# Minibinder variants against Pseudomonas FliT

The target is the flagellar protein FliT from Pseudomonas.

Target sequence: MSQAMLQLNETRAALSDAMHNQDWEAIGDLDQKCREQVEVAMQDAERDEQALRETMEQLLALYAELVQVCTAQRSAIGAELTAVNRSSKGAKVYQMFG

Starting binder: MSAAEKVRKLARESGLSAEELRAIVGRNRSEPSESSDPGEALIDMKELIEVAVEILREDAAKQ

This is the structural model for those sequences.
Amino acid sequence: MSQAMLQLNETRAALSDAMHNQDWEAIGDLDQKCREQVEVAMQDAERDEQALRETMEQLLALYAELVQVCTAQRSAIGAELTAVNRSSKGAKVYQMFG
Amino acid sequence: MSAAEKVRKLARESGLSAEELRAIVGRNRSEPSESSDPGEALIDMKELIEVAVEILREDAAKQ
Repeated sequence: MSQAMLQLNETRAALSDAMHNQDWEAIGDLDQKCREQVEVAMQDAERDEQALRETMEQLLALYAELVQVCTAQRSAIGAELTAVNRSSKGAKVYQMFG
Repeated sequence: MSAAEKVRKLARESGLSAEELRAIVGRNRSEPSESSDPGEALIDMKELIEVAVEILREDAAKQ
């Protein structure tokens, strides 16, 4: 198992933990780290292609969950904080270009 | 044709590295100005992983 694969699996586990703890700051940091590690793993000439594919598929499943969780949280928070934006968008076409 | 299929075809024709493919996908899908938004950054990363998985699956199929 390559060093790149070990790092990816560690970061994936940490992202999963951060998601379950709703630690948005950690998710952001780990996402950036994960992006760098994926780039390294994809360029690794000695990589085990089957293991990399399996790890990337697991990572994809995790990111699908992350997107759903963060999108739901963002929509709830956004609806409360951006009420001003919400109220103005519906009338924009009539008001502005008349 | 899906965006993933377009990237695969381009990679085969160009011999691009994974880093170059990530940059192309990023330019086609998102604006950098939205990368600070946690949800948008995660969507961008998910799409990058999708492309990477497609590349790895194609390589396996060719063997």

Every structure here, and every judgment of how an edit affects binding, is computed rather than measured.

## 1. L56A

With the starting binder as the incumbent, or best design so far, what does L56A do to predicted target engagement?

It probably weakens it. In helix 3, binder Leu56 rests against target Met42, Leu52, Arg53 and Met56, whereas the alanine variant cannot be placed on the target with confidence. A methyl group is likely too small for this mostly nonpolar patch. Leucine stays.

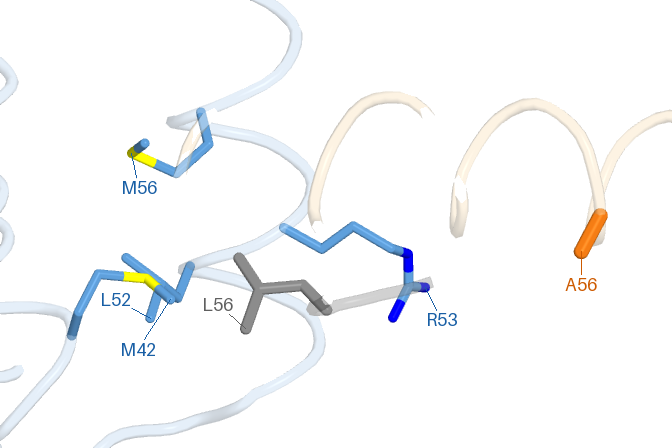
L56A laid onto the earlier pose, with the old side chain gray, the new one orange, and target Met42, Leu52, Arg53 and Met56 blue. Dashes in these pictures mark polar contacts in a single prediction; only those that persist from model to model count as bonds in the text.

## 2. E19R, R22L, G39I

Would E19R, R22L and G39I together make a stronger or weaker binder?

Stronger, by prediction, and this variant becomes the incumbent. In helix 2, binder Glu19 has no steady partner, but Arg19 meets target Met42 and forms a salt bridge with Glu49. Binder Leu22 grazes target Met42. In helix 3, Ile39 packs against target Cys70 and Arg74, where glycine only brushes Arg74. Both charge pairing and added packing may contribute.

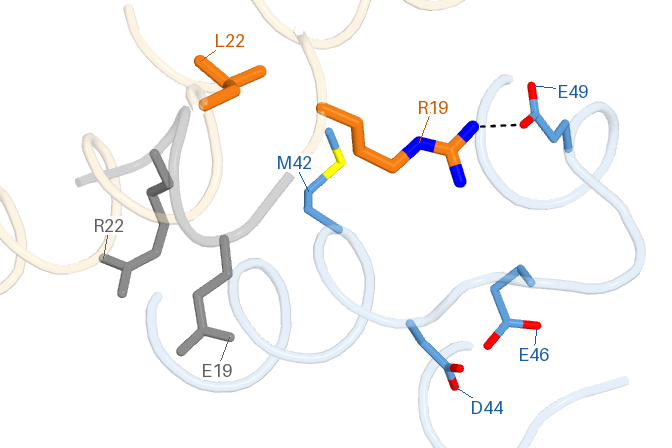
R22L and E19R near target Met42, Asp44, Glu46 and Glu49, with the old binder laid onto the new pose.

## 3. L42Y

Is L42Y good or bad for binding?

Neither, as modelled, so leucine stays. Both side chains reach from helix 3 to target Ile27, Asp31 and Cys70, and tyrosine trades target Tyr63 for Leu66. The site seems to accept an aromatic ring without rewarding it.

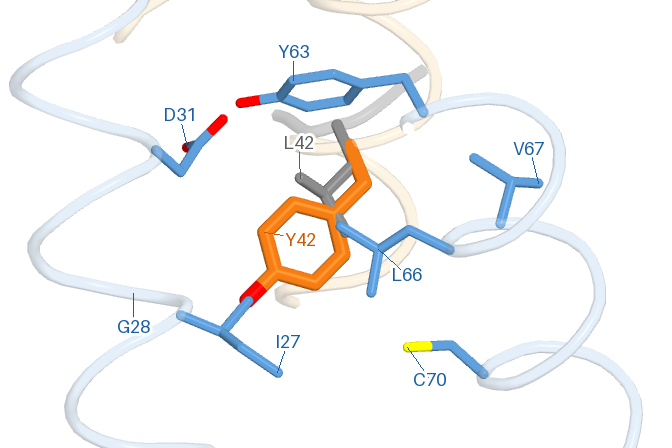
L42Y among target Ile27, Asp31, Tyr63, Leu66 and Cys70.

## 4. K46I

Does binding go up, go down or stay flat with K46I?

Predicted binding goes down, and the edit is dropped. Binder Lys46, in helix 3, lies along target Tyr63, Ala64 and Val67, while isoleucine contacts Leu60 and Tyr63. Lysine's long, flexible hydrocarbon stem may follow this surface better than a shorter, branched side chain.

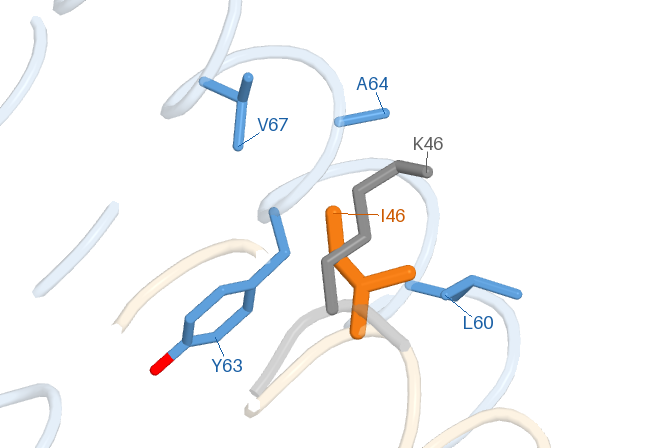
K46I beside target Leu60, Tyr63, Ala64 and Val67.

## 5. D37E, L42W, A60D

What would you predict for target engagement after D37E, L42W and A60D?

Probably weaker engagement, so the incumbent stands. Replacing Asp37 in the binder's loop removes its salt bridge to target Arg74. In helix 3, Trp42 extends leucine's contacts to target Trp24 and Leu66, and binder Asp60 pairs with target Arg53. The lost bridge or tryptophan's bulk may outweigh these additions.

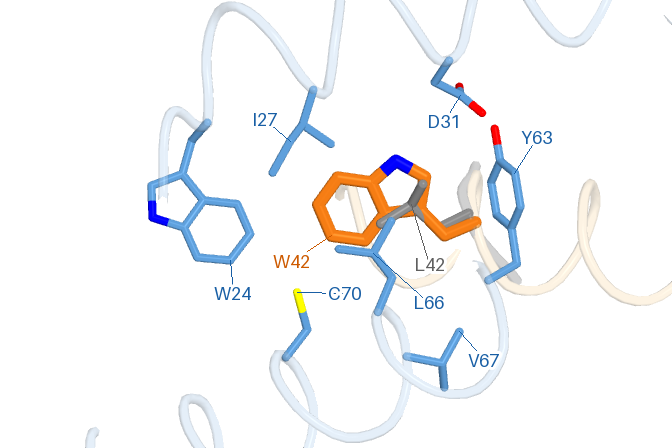
L42W among target Trp24, Ile27, Asp31, Tyr63, Leu66 and Cys70.

## 6. R27K, R29E, L56Y

With R27K, R29E and L56Y, would you call the binder stronger or weaker?

It is predicted to be weaker, and none of the edits is kept. Binder Lys27 loses arginine's contact with target Glu39, and position 29 still only skims target Arg35. Binder Tyr56 keeps target Leu52 and Arg53 but loses Met56. The bridge from binder Arg19 to target Glu49 also disappears, so several losses could share the blame.

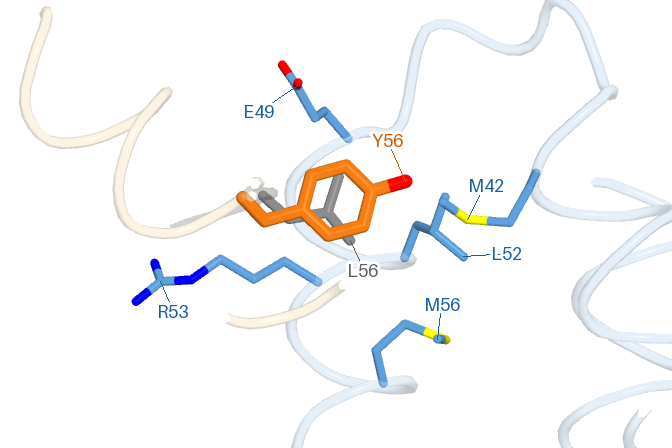
L56Y near target Met42, Glu49, Leu52, Arg53 and Met56.

## 7. I39T, L56M, R57E

Are I39T, L56M and R57E good or bad for binding?

Neither, according to the prediction, and the incumbent remains. Binder Thr39 retains target Cys70 and Arg74, while methionine at position 56 keeps leucine's partners and adds target Met42. R57E turns a salt bridge with target Glu57 into a meeting of like charges. Either that bridge matters little or the other edits offset its loss.

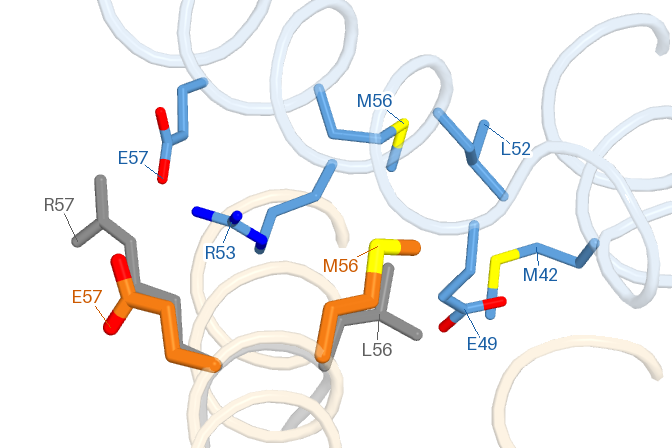
L56M and R57E near target Met42, Leu52, Arg53, Met56 and Glu57, with the old binder laid onto the new pose.

## 8. R27K, L42V, D44T

Up, down or flat: where do R27K, L42V and D44T take binding?

Computed binding is flat, so the edits are set aside. Binder Lys27 holds onto target Glu39 this time. Binder Val42 keeps target Asp31 and Tyr63, exchanging Ile27 and Cys70 for Leu66, and D44T removes only a faint touch on target Arg35. A smaller hydrophobic residue seems tolerable at position 42, at least in this combination.

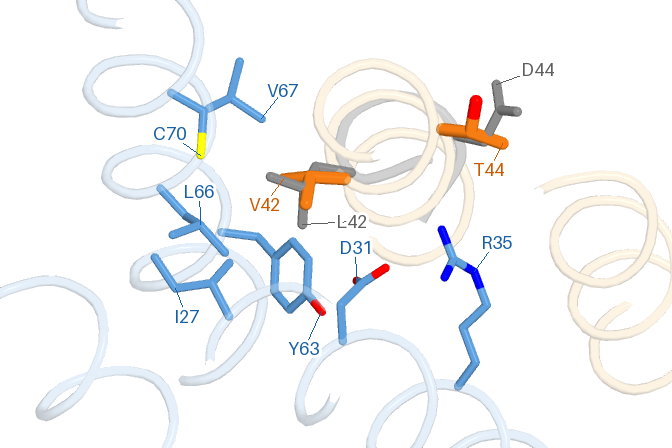
L42V and D44T with target Asp31, Arg35, Tyr63, Leu66 and Cys70.

## 9. R19K, I39E, I49L

How should target engagement respond to R19K, I39E and I49L?

No change is predicted, and the incumbent carries on. Binder Lys19 preserves the bridge to target Glu49 but leaves Met42. Binder Glu39 gains a hydrogen bond to target Thr71 and a salt bridge with Arg74, which may only repay the cost of shedding water. Binder Leu49 covers target Leu59, Leu60 and Tyr63 as isoleucine does.

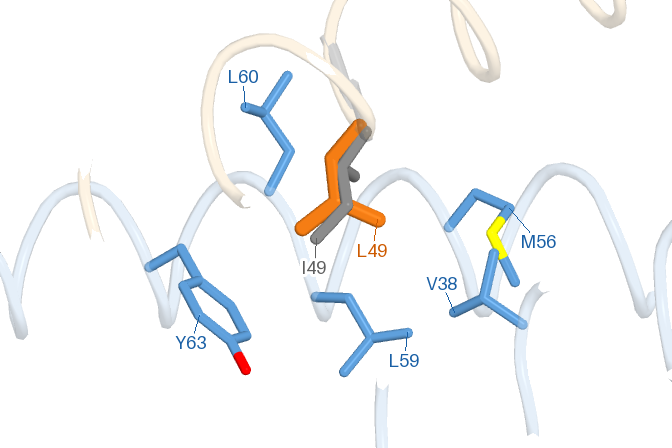
I49L among target Val38, Met56, Leu59, Leu60 and Tyr63.

## 10. R29L

Does R29L give a stronger or weaker binder?

A far stronger one in the prediction, and it becomes the incumbent. Binder Arg29, in helix 2, hardly reaches target Arg35. Leu29 makes a backbone hydrogen bond with that residue and packs against target Val38. Elsewhere, binder Leu22 settles onto target Met42, and binder Arg19 hydrogen-bonds to the backbone of target Asp44. Replacing a positive charge near Arg35 with a nonpolar group plausibly lets helix 2 seat better.

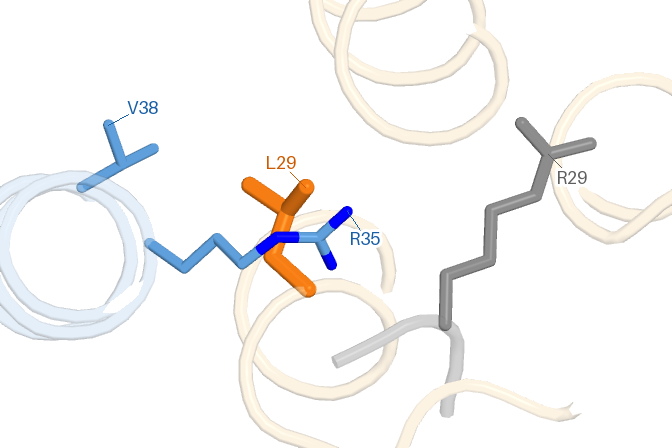
R29L beside target Arg35 and Val38, with the old binder laid onto the new pose.

## 11. R27E, S30L, M45A

Good or bad for binding: R27E, S30L and M45A?

Good, as computed, and all three edits pass into the new incumbent. Binder position 27 stays at the fringe of target Glu39 and Gln43. Binder Leu30 gives up serine's hydrogen bond to target Glu39 but lies against both Glu36 and Glu39. In helix 3, Ala45 keeps target Tyr63 while losing Cys34 and Arg35. Broader packing by leucine or less crowding around alanine could be responsible, but neither is tested alone.

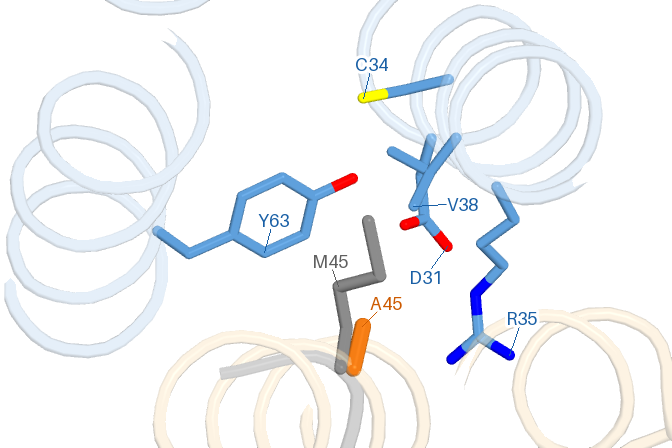
M45A near target Asp31, Cys34, Arg35, Val38 and Tyr63.

## 12. E50K

Does E50K move binding up or down, or leave it flat?

The prediction is flat, and glutamate stays. Either side chain at this helix 3 position leans on target Leu60, which suggests that the contact uses the hydrocarbon stem and depends little on charge.

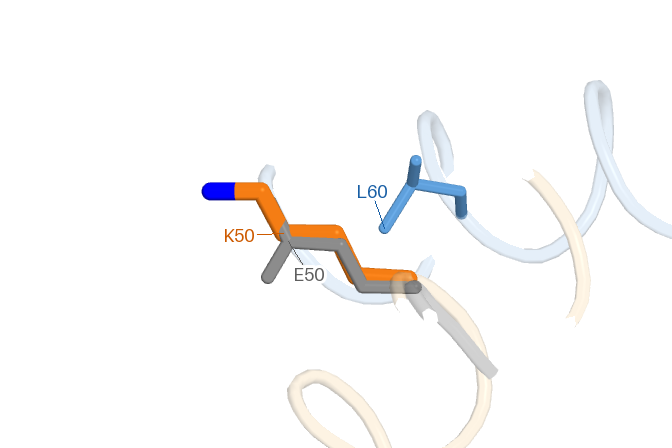
E50K beside target Leu60.

## 13. R19Q, G26R, E27Q

What consequence do R19Q, G26R and E27Q have for target engagement?

Much weaker engagement is predicted, so these helix 2 edits are discarded. Binder Gln19 loses arginine's links to target Glu49 and the Asp44 backbone. Binder Arg26 presses on target Glu39, Met42 and Gln43, where glycine makes little contact, and binder Gln27 finds no lasting partner. The missing polar links may be costly, or bulk at position 26 may displace the helix.

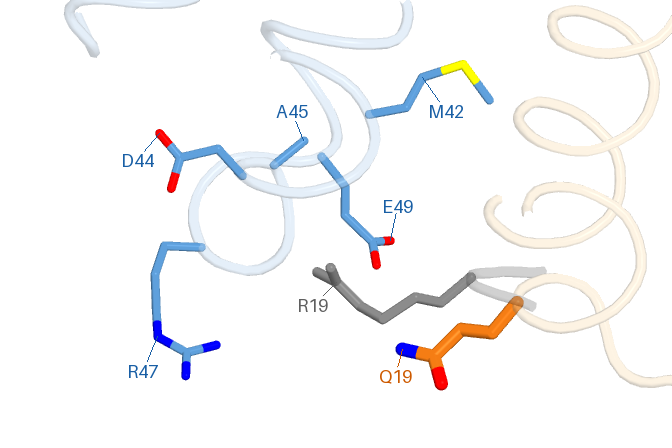
R19Q near target Met42, Asp44, Ala45, Arg47 and Glu49.

## 14. R19K, I39E, I49F

Would you expect a stronger or weaker binder from R19K, I39E and I49F?

Weaker, as modelled, and the incumbent holds. Binder Lys19 now loses both the salt bridge to target Glu49 and the bond to the Asp44 backbone. Binder Glu39 again engages target Thr71 and Arg74, and binder Phe49 adds target Val38 to isoleucine's partners. Variant 9 tolerates R19K and I39E, which casts suspicion on the ring, but there the parent design differs and lysine keeps its bridge.

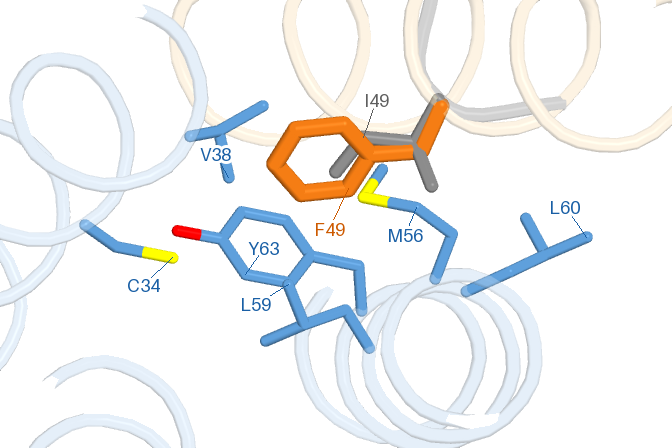
I49F among target Val38, Met56, Leu59, Leu60 and Tyr63.

## 15. L42G

Would L42G be good or bad for binding?

Very bad, by prediction, so leucine is retained. Binder Leu42 nestles against target Asp31, Tyr63 and Cys70, while glycine makes only glancing contact with Arg35, Tyr63 and Val67. Since tyrosine and valine appear acceptable here, the likely problem is having no side chain to fill the space. Glycine may also loosen helix 3.

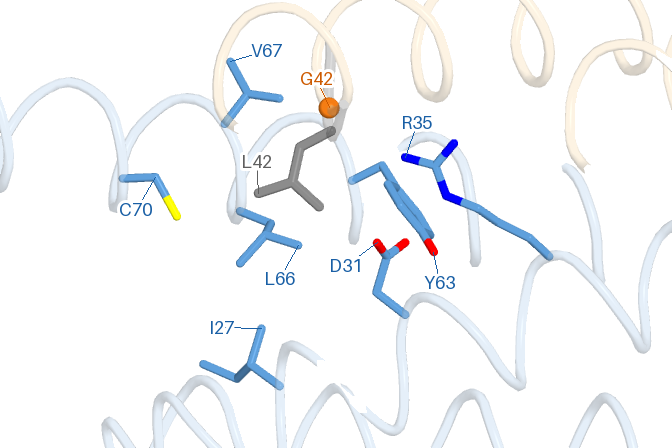
L42G with target Asp31, Arg35, Tyr63, Val67 and Cys70.

## 16. D44E

Is binding up, down or flat after D44E?

Flat, as computed, and the edit is not kept. Binder Asp44, in helix 3, has no consistent target contact, and the longer glutamate only just reaches target Arg35. The opposite charges form no salt bridge, which may be why little changes.

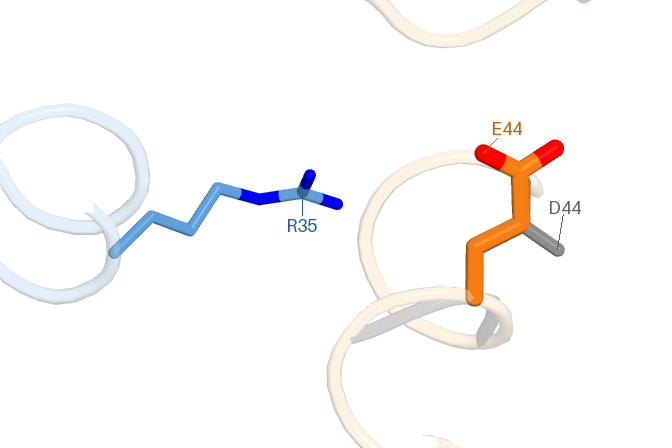
D44E near target Arg35.

## 17. L22Y, I39M, I49M

What do you predict L22Y, I39M and I49M do to target engagement?

They probably weaken it greatly, leaving the incumbent in place. Binder Tyr22 contacts target Arg47 instead of Met42, and binder Arg19 loses its links to target Asp44 and Glu49. Binder Met39 keeps isoleucine's partners, whereas binder Met49 loses target Leu60. Disturbance of helix 2 and poorer packing at position 49 are both plausible causes.

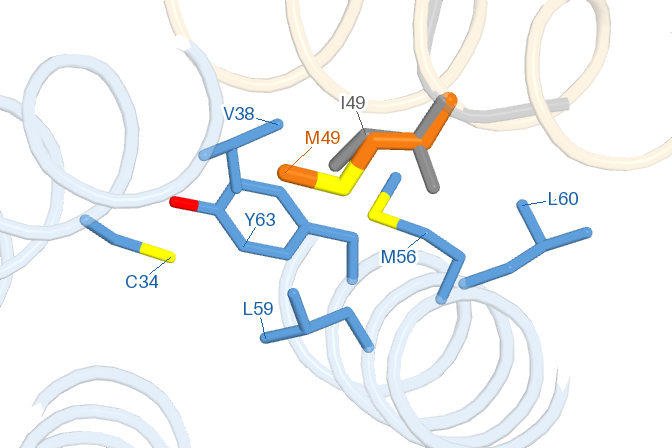
I49M among target Val38, Met56, Leu59, Leu60 and Tyr63.

## 18. L22F, D37N, E50Y

If L22F, D37N and E50Y are made, is the binder stronger or weaker?

It is predicted to be far weaker, and no edit carries forward. Binder Phe22 spreads from target Met42 onto Val38 and Glu39, while binder Leu29 loses its packing against target Arg35 and Val38. Binder Asn37 touches target Gly98 and lacks the bridge to Arg74; binder Tyr50 still meets target Leu60. The phenylalanine may compete with Leu29 for space, and the lost bridge may add to the cost.

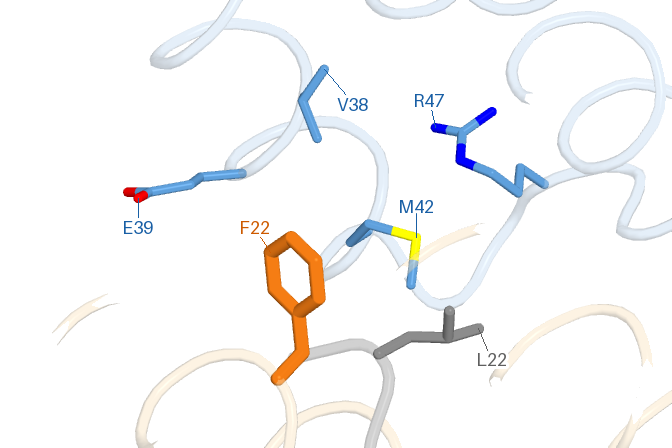
L22F near target Val38, Glu39, Met42 and Arg47.

## 19. A41D, E50F, L56K

Is the combination of A41D, E50F and L56K good or bad for binding?

Very bad in the prediction, so the incumbent is unchanged. Before the edits, binder Ala41 makes a backbone hydrogen bond with target Arg35, binder Glu50 meets target Leu60, and binder Leu56 covers target Leu52, Arg53 and Met56. The variant has no reliable bound structure, so new contacts cannot explain the result. Putting a charge at position 56, beside target Arg53, is one possible cause.

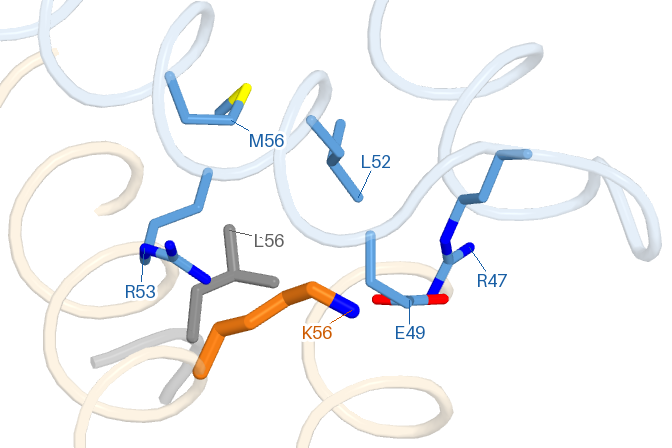
L56K laid onto the earlier pose, near target Glu49, Leu52, Arg53 and Met56.

## What does FliT want from a binder?

The best design overall is variant 11, which carries E19R, R22L, R27E, R29L, S30L, G39I and M45A. It is predicted to bind far better than the start, and its interface is modelled with confidence.

Final binder: MSAAEKVRKLARESGLSARELLAIVGENLLEPSESSDPIEALIDAKELIEVAVEILREDAAKQ

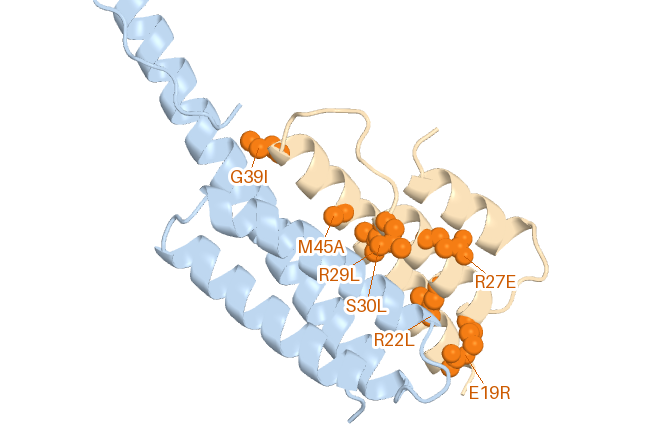
The final complex, with the target pale blue, the binder pale orange and side chains that differ from the start as orange spheres.

The predictions favor a largely nonpolar face on helix 3, with binder Leu42, Ile43, Ile49, Val53 and Leu56 covering the target from Leu52 to Cys70. Position 42 needs a side chain but tolerates several shapes. Position 56 suits leucine or perhaps methionine, position 49 suits isoleucine or leucine, and position 46 does better with lysine than with isoleucine. Position 39 appears permissive, as does the charge at position 50.

On helix 2, the clearest predicted preference is for leucine at position 29, against target Arg35 and Val38. The favored design also sets binder Leu22 on target Met42 and binder Leu30 on target Glu36 and Glu39. Its salt bridges include binder Arg19 with target Glu49 and, from the loop, binder Asp37 with target Arg74, although support for these leucines and bridges comes only from combined edits.

The predictions argue against glycine at binder position 42, alanine at 56 and arginine at 29. More tentatively, they disfavor aromatic rings at 22, bulk at 26, phenylalanine or methionine at 49, tyrosine or lysine at 56, and edits that gain contacts while giving up the bridges from binder Arg19 or Asp37.